Design review of a nanobody against a RelE/ParE family toxin

The target was a RelE/ParE family toxin from a type II toxin-antitoxin system of a Microbacteriaceae bacterium. Its sequence, which may cover only one domain, was: MLDSPEWTLEWSLKADRQIRKLDKSVVQRVLRKLEWLKQNPNPRELLTELKDNWAGCYRLRIQEYRVILEILEGTHTLLVLEVGHRKDIYSDQ

The site spanned strands, helices and loops, and offered a mix of exposed backbone, charged side chains and hydrophobic patches. The binder was a 120-residue nanobody, numbered here sequentially along its chain, with this starting sequence: QVQLVESGGGLVQAGGSLRLSCAASGSISNLNFKGWYRQAPGKQREVVATSIILFLYDYADSVKGRFTISRDNDKNTVDLQMNNLKPEDTADYYCRARLEVGARNYYDYWGQGTQVTVSS

All structures were generated by modelling, and the effects on binding were predicted from those interfaces, not measured.

At the start, the binder's N32 and K34 in CDR1 and R98 in CDR3 hydrogen-bonded to the backbone of target W11. In CDR2, I53 lay against target W11, I19 and L31, while L54 and F55 met target R20. In CDR3, R96 and R98 formed salt bridges with target E10, E100 sat against target S12 and L13, R104 paired with target E70, and Y106 rested on target L79. Each variant below was made from the best design at that point, called the parent, and compared with it. All mutations were in the binder.

V101→R + A103→V, both in CDR3, was predicted to be advantageous. A103 had only grazed target L81, whereas valine settled against both L81 and W54 of the target. Position 101 had no lasting contact before or after, so better hydrophobic filling at 103 was the likelier explanation, though the mutations were not tested apart. In CDR2, I52 gained a backbone hydrogen bond to target W11 and L54 closed in on target D16, while I53 lost target I19 and L31. This variant became the parent.

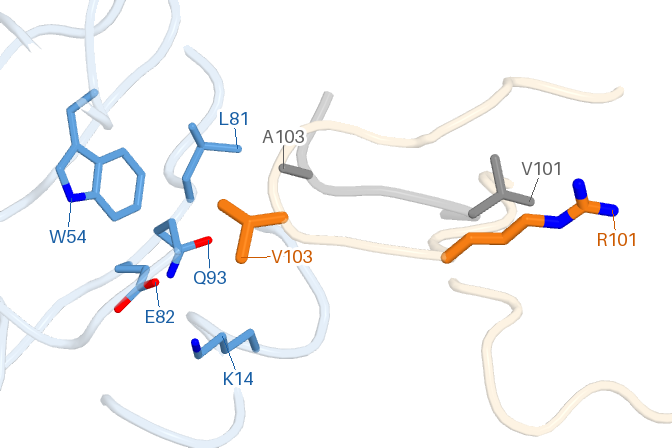
A103→V and V101→R with target K14, W54, L81 and E82, showing old side chains in gray, new ones in orange and target residues in blue. Only one of the repeated predictions is pictured each time, with dashes for its possible hydrogen bonds; the discussion ignores those that don't recur across predictions.

L31→M in CDR1 was predicted to be tolerated, with no clear change. Leucine and methionine both just brushed target L13, so one hydrophobic side chain replaced another at the margin of the interface. The parent was kept.

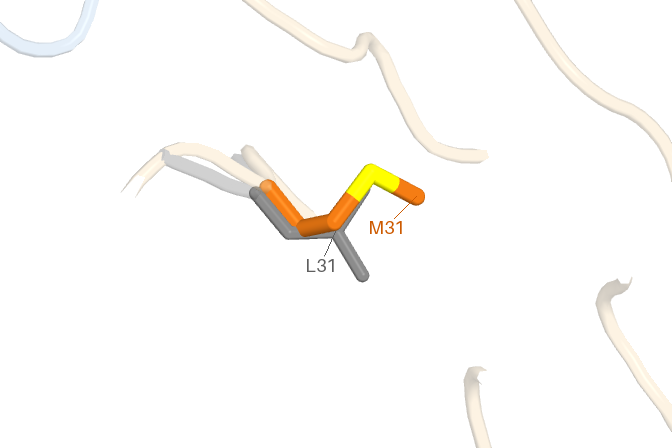
L31→M in the binder, with no target residue near enough to be drawn.

For K34→R + E100→Y, the predicted effect was severely damaging. In the parent, K34 touched target E10 and hydrogen-bonded to the W11 backbone, and E100 hydrogen-bonded to the backbone of target L13. The variant could not be placed reliably on the target, leaving its contacts unknown. Bulkier side chains may have fitted poorly so close to the target's main chain, but neither mutation could be singled out.

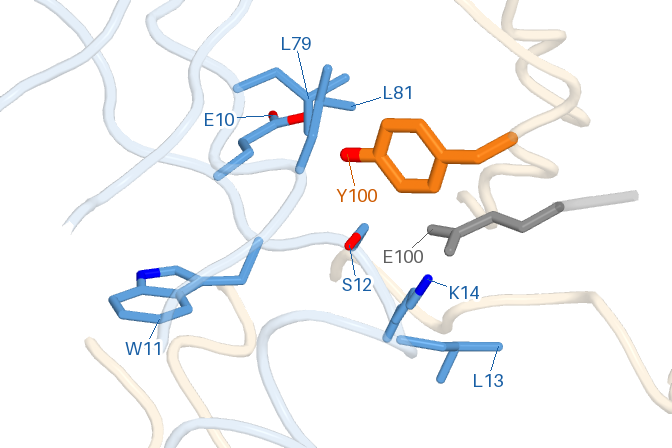
E100→Y laid onto the parent's pose, with target E10 through K14, L79 and L81.

E100→P, made alone, was predicted to be strongly damaging. The glutamate had lain along target S12 and L13, and no dependable binding arrangement emerged with proline. Proline has no polar side chain and restricts the backbone, so it could have cost the hydrogen bond to target L13, altered the shape of CDR3, or both.

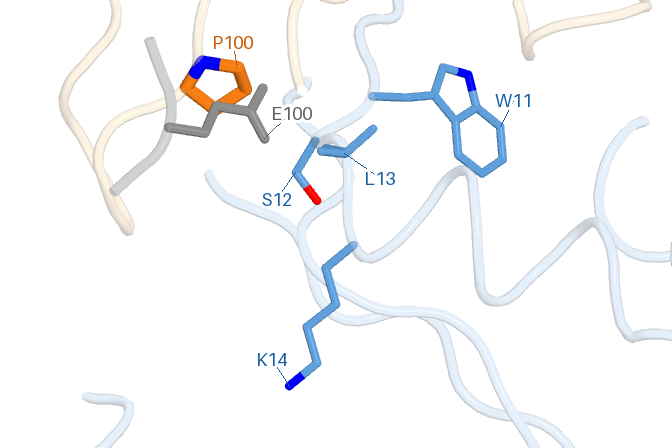
E100→P beside target W11, S12, L13 and K14.

N30→K + F55→H + V103→Y, one mutation in each CDR, was predicted to be damaging. Position 30 stayed on the fringe of target L13, and H55 made a hydrogen bond to target R20, which the parent's phenylalanine only skimmed. Y103 kept target L81 and gave up target W54, instead contacting the target's C57 and hydrogen-bonding to its A55 backbone. Some contacts were added elsewhere, but binder K34 and I52 lost their hydrogen bonds to target W11. The losses at the two target tryptophans may have outweighed the gains.

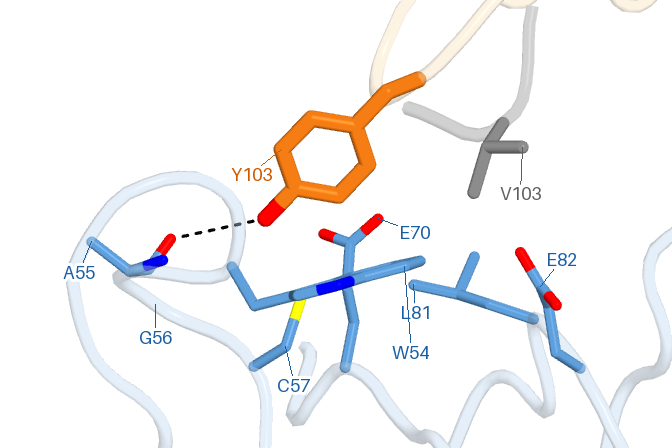
V103→Y with target W54, A55, C57, E70 and L81.

The prediction for L54→D + R96→H was that it would be highly damaging. Binder L54 had rested against target D16, and R96 had formed a salt bridge with target E10. The modelled complex was too uncertain to read, but chemistry suggested two possible causes: aspartate would put a negative charge beside target D16, and a short, mostly neutral histidine would be a poor partner for target E10.

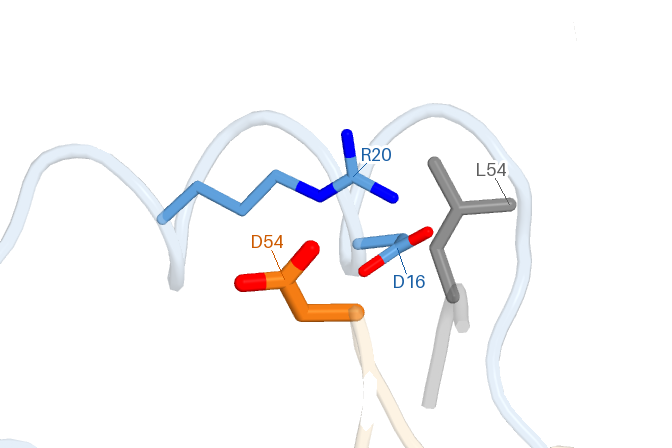
L54→D near target D16 and R20.

L54→H was predicted to be tolerated, coming out about level with the parent. Histidine kept the backbone hydrogen bond to target D16, added hydrogen bonds to target D16 and R20, and shifted its packing to that arginine. Meanwhile binder I52 lost its backbone bond to target W11. Position 54 could evidently hold a polar residue, though the new bonds may only have offset that loss and the cost of shedding water. The mutation was not carried forward.

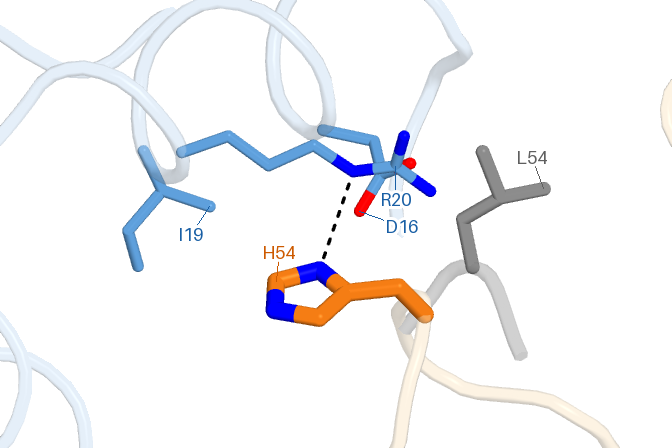
L54→H with target D16, I19 and R20.

Back in CDR3, E100→L was predicted to be severely damaging. No trustworthy model of the complex was obtained. Leucine is close to glutamate in size and lacks proline's backbone restrictions, but its side chain cannot hydrogen-bond to the main chain of target L13. That pointed to the polar end of E100 as an important feature.

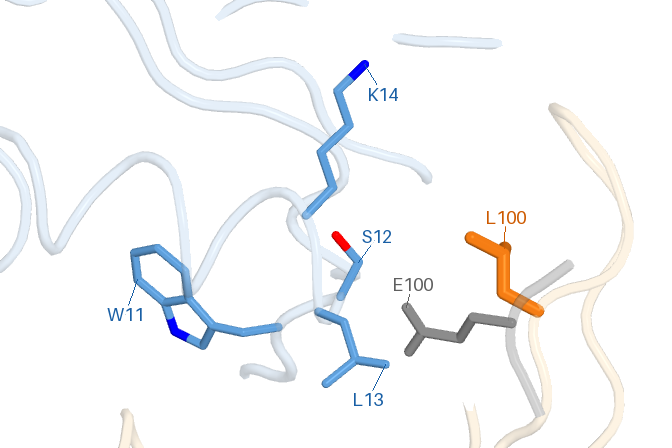
E100→L laid onto the parent's pose, with target W11, S12, L13 and K14.

With F55→P, a damaging effect was predicted. The phenylalanine had made only glancing contact with target R20, and proline made none that persisted. So small a loss hardly explained the result; proline may instead have constrained the CDR2 backbone unfavorably.

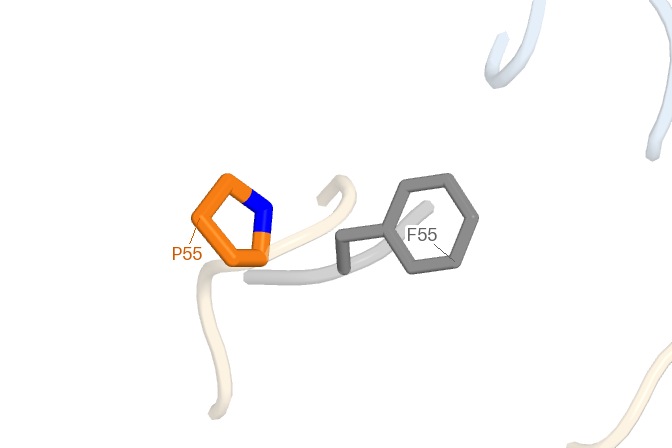
F55→P with the parent laid onto the variant's pose and no target residue within drawing range.

I52→V + I53→L + L54→F, a run of neighbors in CDR2, was predicted to be advantageous. V52 lost the backbone hydrogen bond to target W11, but L53 kept its contact with that tryptophan and also reached target I19. F54 retained the backbone bond to target D16 and lay against target R20, whose long chain and flat charged end suit an aromatic ring. The three together plausibly fitted the helical part of the site better, and all passed into the new parent.

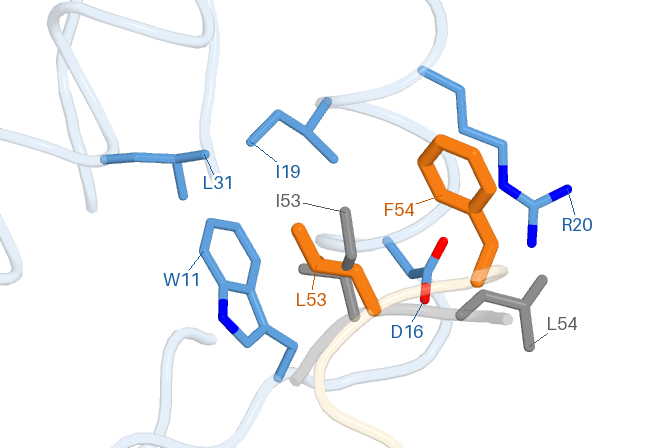
I53→L and L54→F with target W11, D16, I19, R20 and L31.

N32→V + Y106→N was predicted to be very damaging. In the parent, N32 hydrogen-bonded to the backbone of target W11 and touched target L13, while Y106 hydrogen-bonded to target E70 and covered target L79. The variant's position on the target could not be established. Valine has no polar group to replace the first bond, and asparagine is probably too short to do the tyrosine's work, so either mutation might have been responsible.

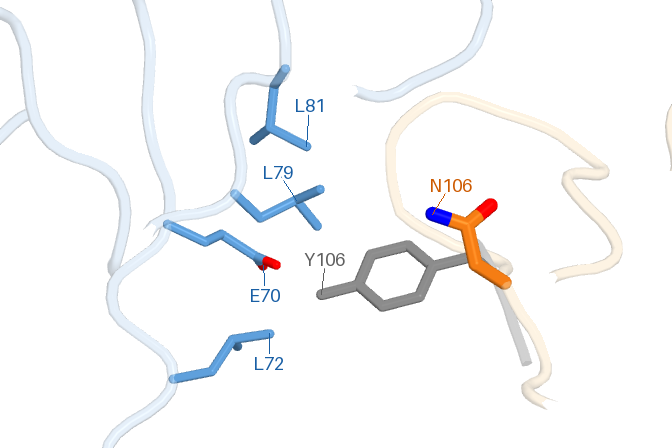
Y106→N with target E70, L72, L79 and L81.

F55→D on its own was advantageous in the prediction. By this point F55 had no persistent contact with the target, and the aspartate formed a salt bridge with target R20. Next door, binder F54 gave up its backbone bond to target D16 and reached target V27. Replacing an idle hydrophobic ring with a charge complementary to the arginine was the likely source of the gain, and this variant became the parent.

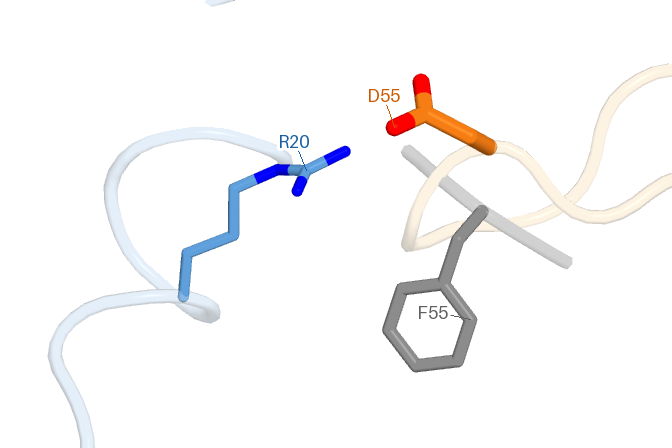
F55→D beside target R20.

For N32→Y + F54→I + V103→I, the predicted outcome was strongly damaging. Y32 kept the hydrogen bond to the target's W11 backbone and added one to its L13 backbone. However, I54 left the patch of target I19, R20 and V27 that the phenylalanine had covered and engaged only target D16, while I103 held target W54 but lost K14 and L81. Elsewhere in CDR3, R98 came away from target L79, R104 from target W54, and Y106 lost its hydrogen bond to target E70. Poorer fit in two loops seemed to outweigh the additions in CDR1, although the blame could not be divided.

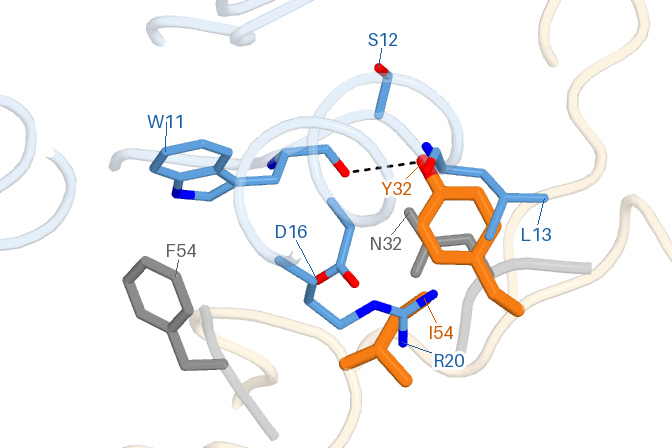
F54→I and N32→Y, with the parent laid onto the variant's pose, near target W11, S12, L13, D16 and R20.

N105→D was predicted to be tolerated, making little difference. Although this CDR3 position lay between two interface residues, neither asparagine nor aspartate held a contact with the target, which probably explained why the added charge mattered so little. The parent stayed as it was.

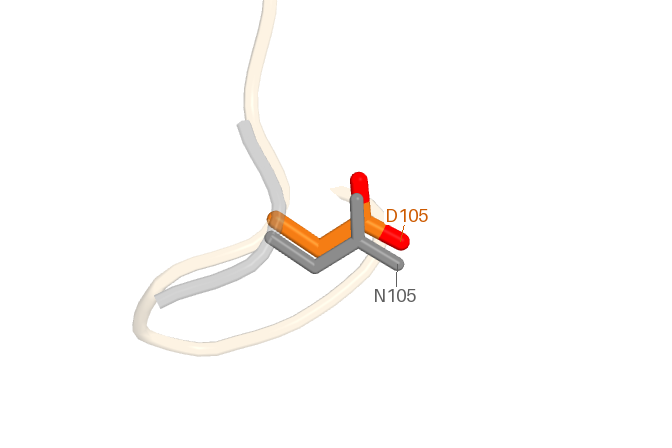
N105→D, with no target residue close enough to appear.

V52→I + Y106→R was predicted to be damaging. Position 52 only grazed target W11 and D16 with either side chain. R106 replaced the tyrosine's hydrogen bond to target E70 with a salt bridge and still touched target L79, but its CDR3 neighbors loosened: R98 lost target L79, V103 lost target L81 and R104 lost target W54. Binder R104 already paired with that glutamate, so a second arginine may have added little while removing a ring that helped seat the loop. A contribution from position 52 could not be excluded.

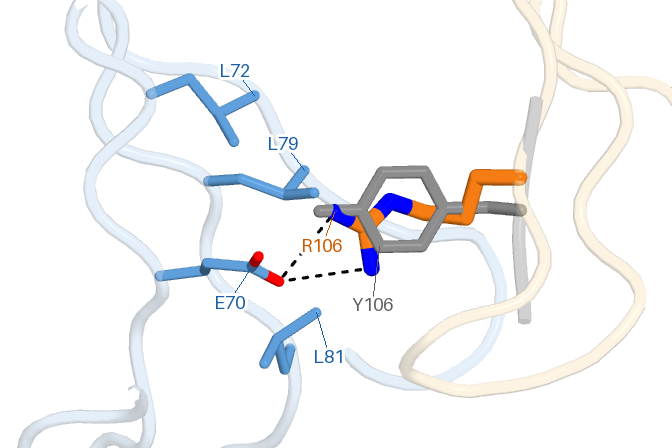
Y106→R with target E70, L72, L79 and L81.

Taken together, N30→Y + R96→Y + R104→I was predicted to be highly damaging. N30 had been peripheral, but R96 had paired with target E10, and R104 had paired with target E70, hydrogen-bonded to the backbone of target N53 and A55, and lain against target W54 and C57. The variant gave no reliable complex. Removing two arginines that faced acidic residues was the most plausible cause, since neither tyrosine nor isoleucine supplies a positive charge.

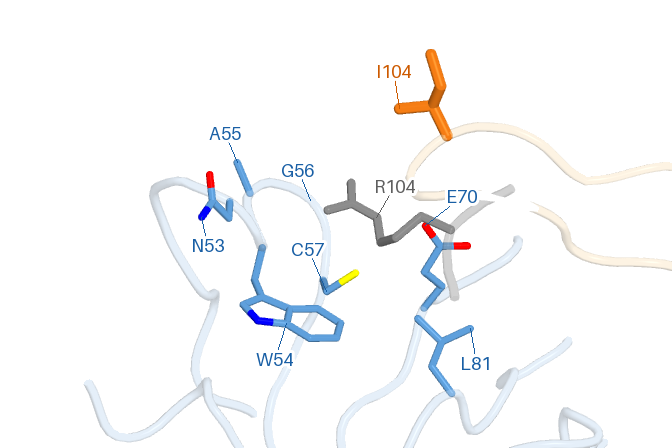
R104→I laid onto the parent's pose, with target N53 through C57, E70 and L81.

E100→D, which kept the charge and shortened the side chain by one carbon, was predicted to be severely damaging. As with the other replacements at this position, the binder's placement became uncertain. A negative charge alone was therefore not enough. Glutamate's length was probably needed to lie along target S12 and L13 and bring the carboxylate to the L13 backbone.

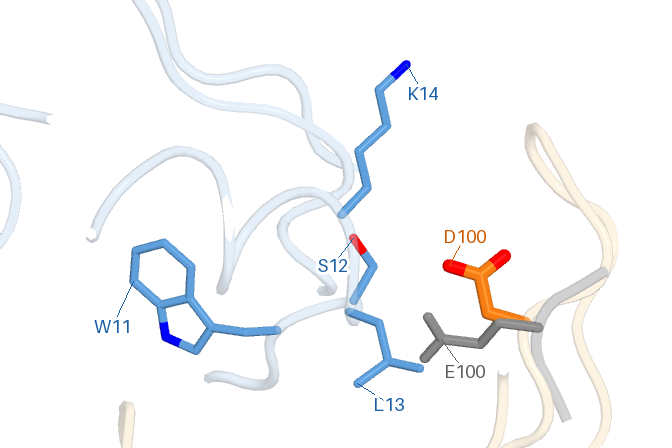
E100→D with target W11, S12, L13 and K14.

L53→I + Y57→F + D58→K, all in CDR2, was predicted to be tolerated, with no appreciable change. Isoleucine met target W11, D16 and I19 just as leucine had, and positions 57 and 58 had no lasting contact in either form. Binder D55 came close to the like charge of target D16, without an evident net cost. These mutations were not kept.

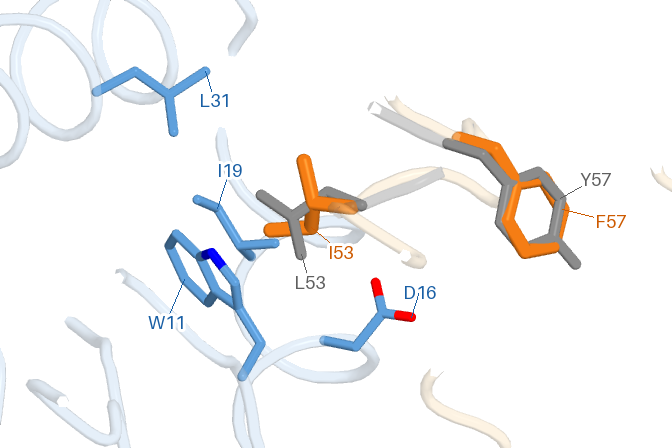
L53→I and Y57→F with target W11, D16, I19 and L31.

The best design overall was the one produced by F55→D. It carried I52→V + I53→L + L54→F + F55→D + V101→R + A103→V, was predicted to bind far better than the starting nanobody, and had a confidently modelled interface. Its sequence was: QVQLVESGGGLVQAGGSLRLSCAASGSISNLNFKGWYRQAPGKQREVVATSVLFDLYDYADSVKGRFTISRDNDKNTVDLQMNNLKPEDTADYYCRARLERGVRNYYDYWGQGTQVTVSS

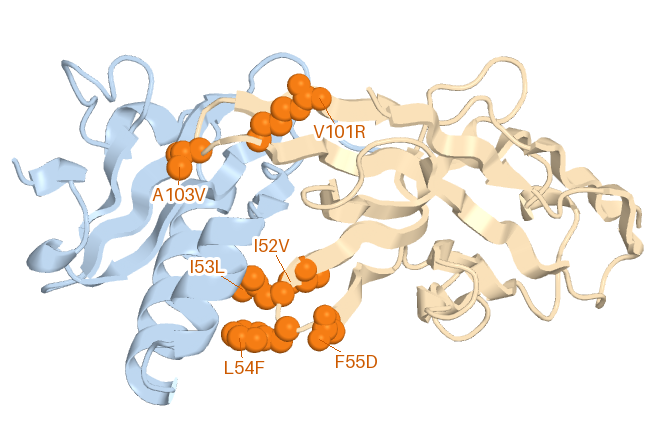
The whole final complex, with the target in pale blue, the binder in pale orange and the side chains that differ from the start as orange spheres.

The predictions favored a binder that kept its polar contacts with the target's E10 to L13 stretch: N32 and K34 on the backbone of target W11, R96 and R98 paired with target E10, and E100 on the backbone of target L13. The evidence was clearest for E100, where proline, leucine and even aspartate were each strongly damaging alone. Positions 32, 34 and 96 were changed only alongside others, and 98 not at all. Around target W54, E70, L79 and L81, the favored set was a compact valine at 103, arginine at 104 and tyrosine at 106, again judged from combined mutations. Toward target I19, R20 and V27, it was leucine or isoleucine at 53, an aromatic ring at 54 and aspartate at 55 to pair with the arginine.

The predictions argued against replacing E100 or putting proline at 55 and, less directly, against removing the interface arginines or Y106, placing an acid at 54, or going larger than valine at 103. Binder positions 31, 57, 58 and 105 lay at or beyond the edge of the interface and accepted the changes tried there with little predicted effect.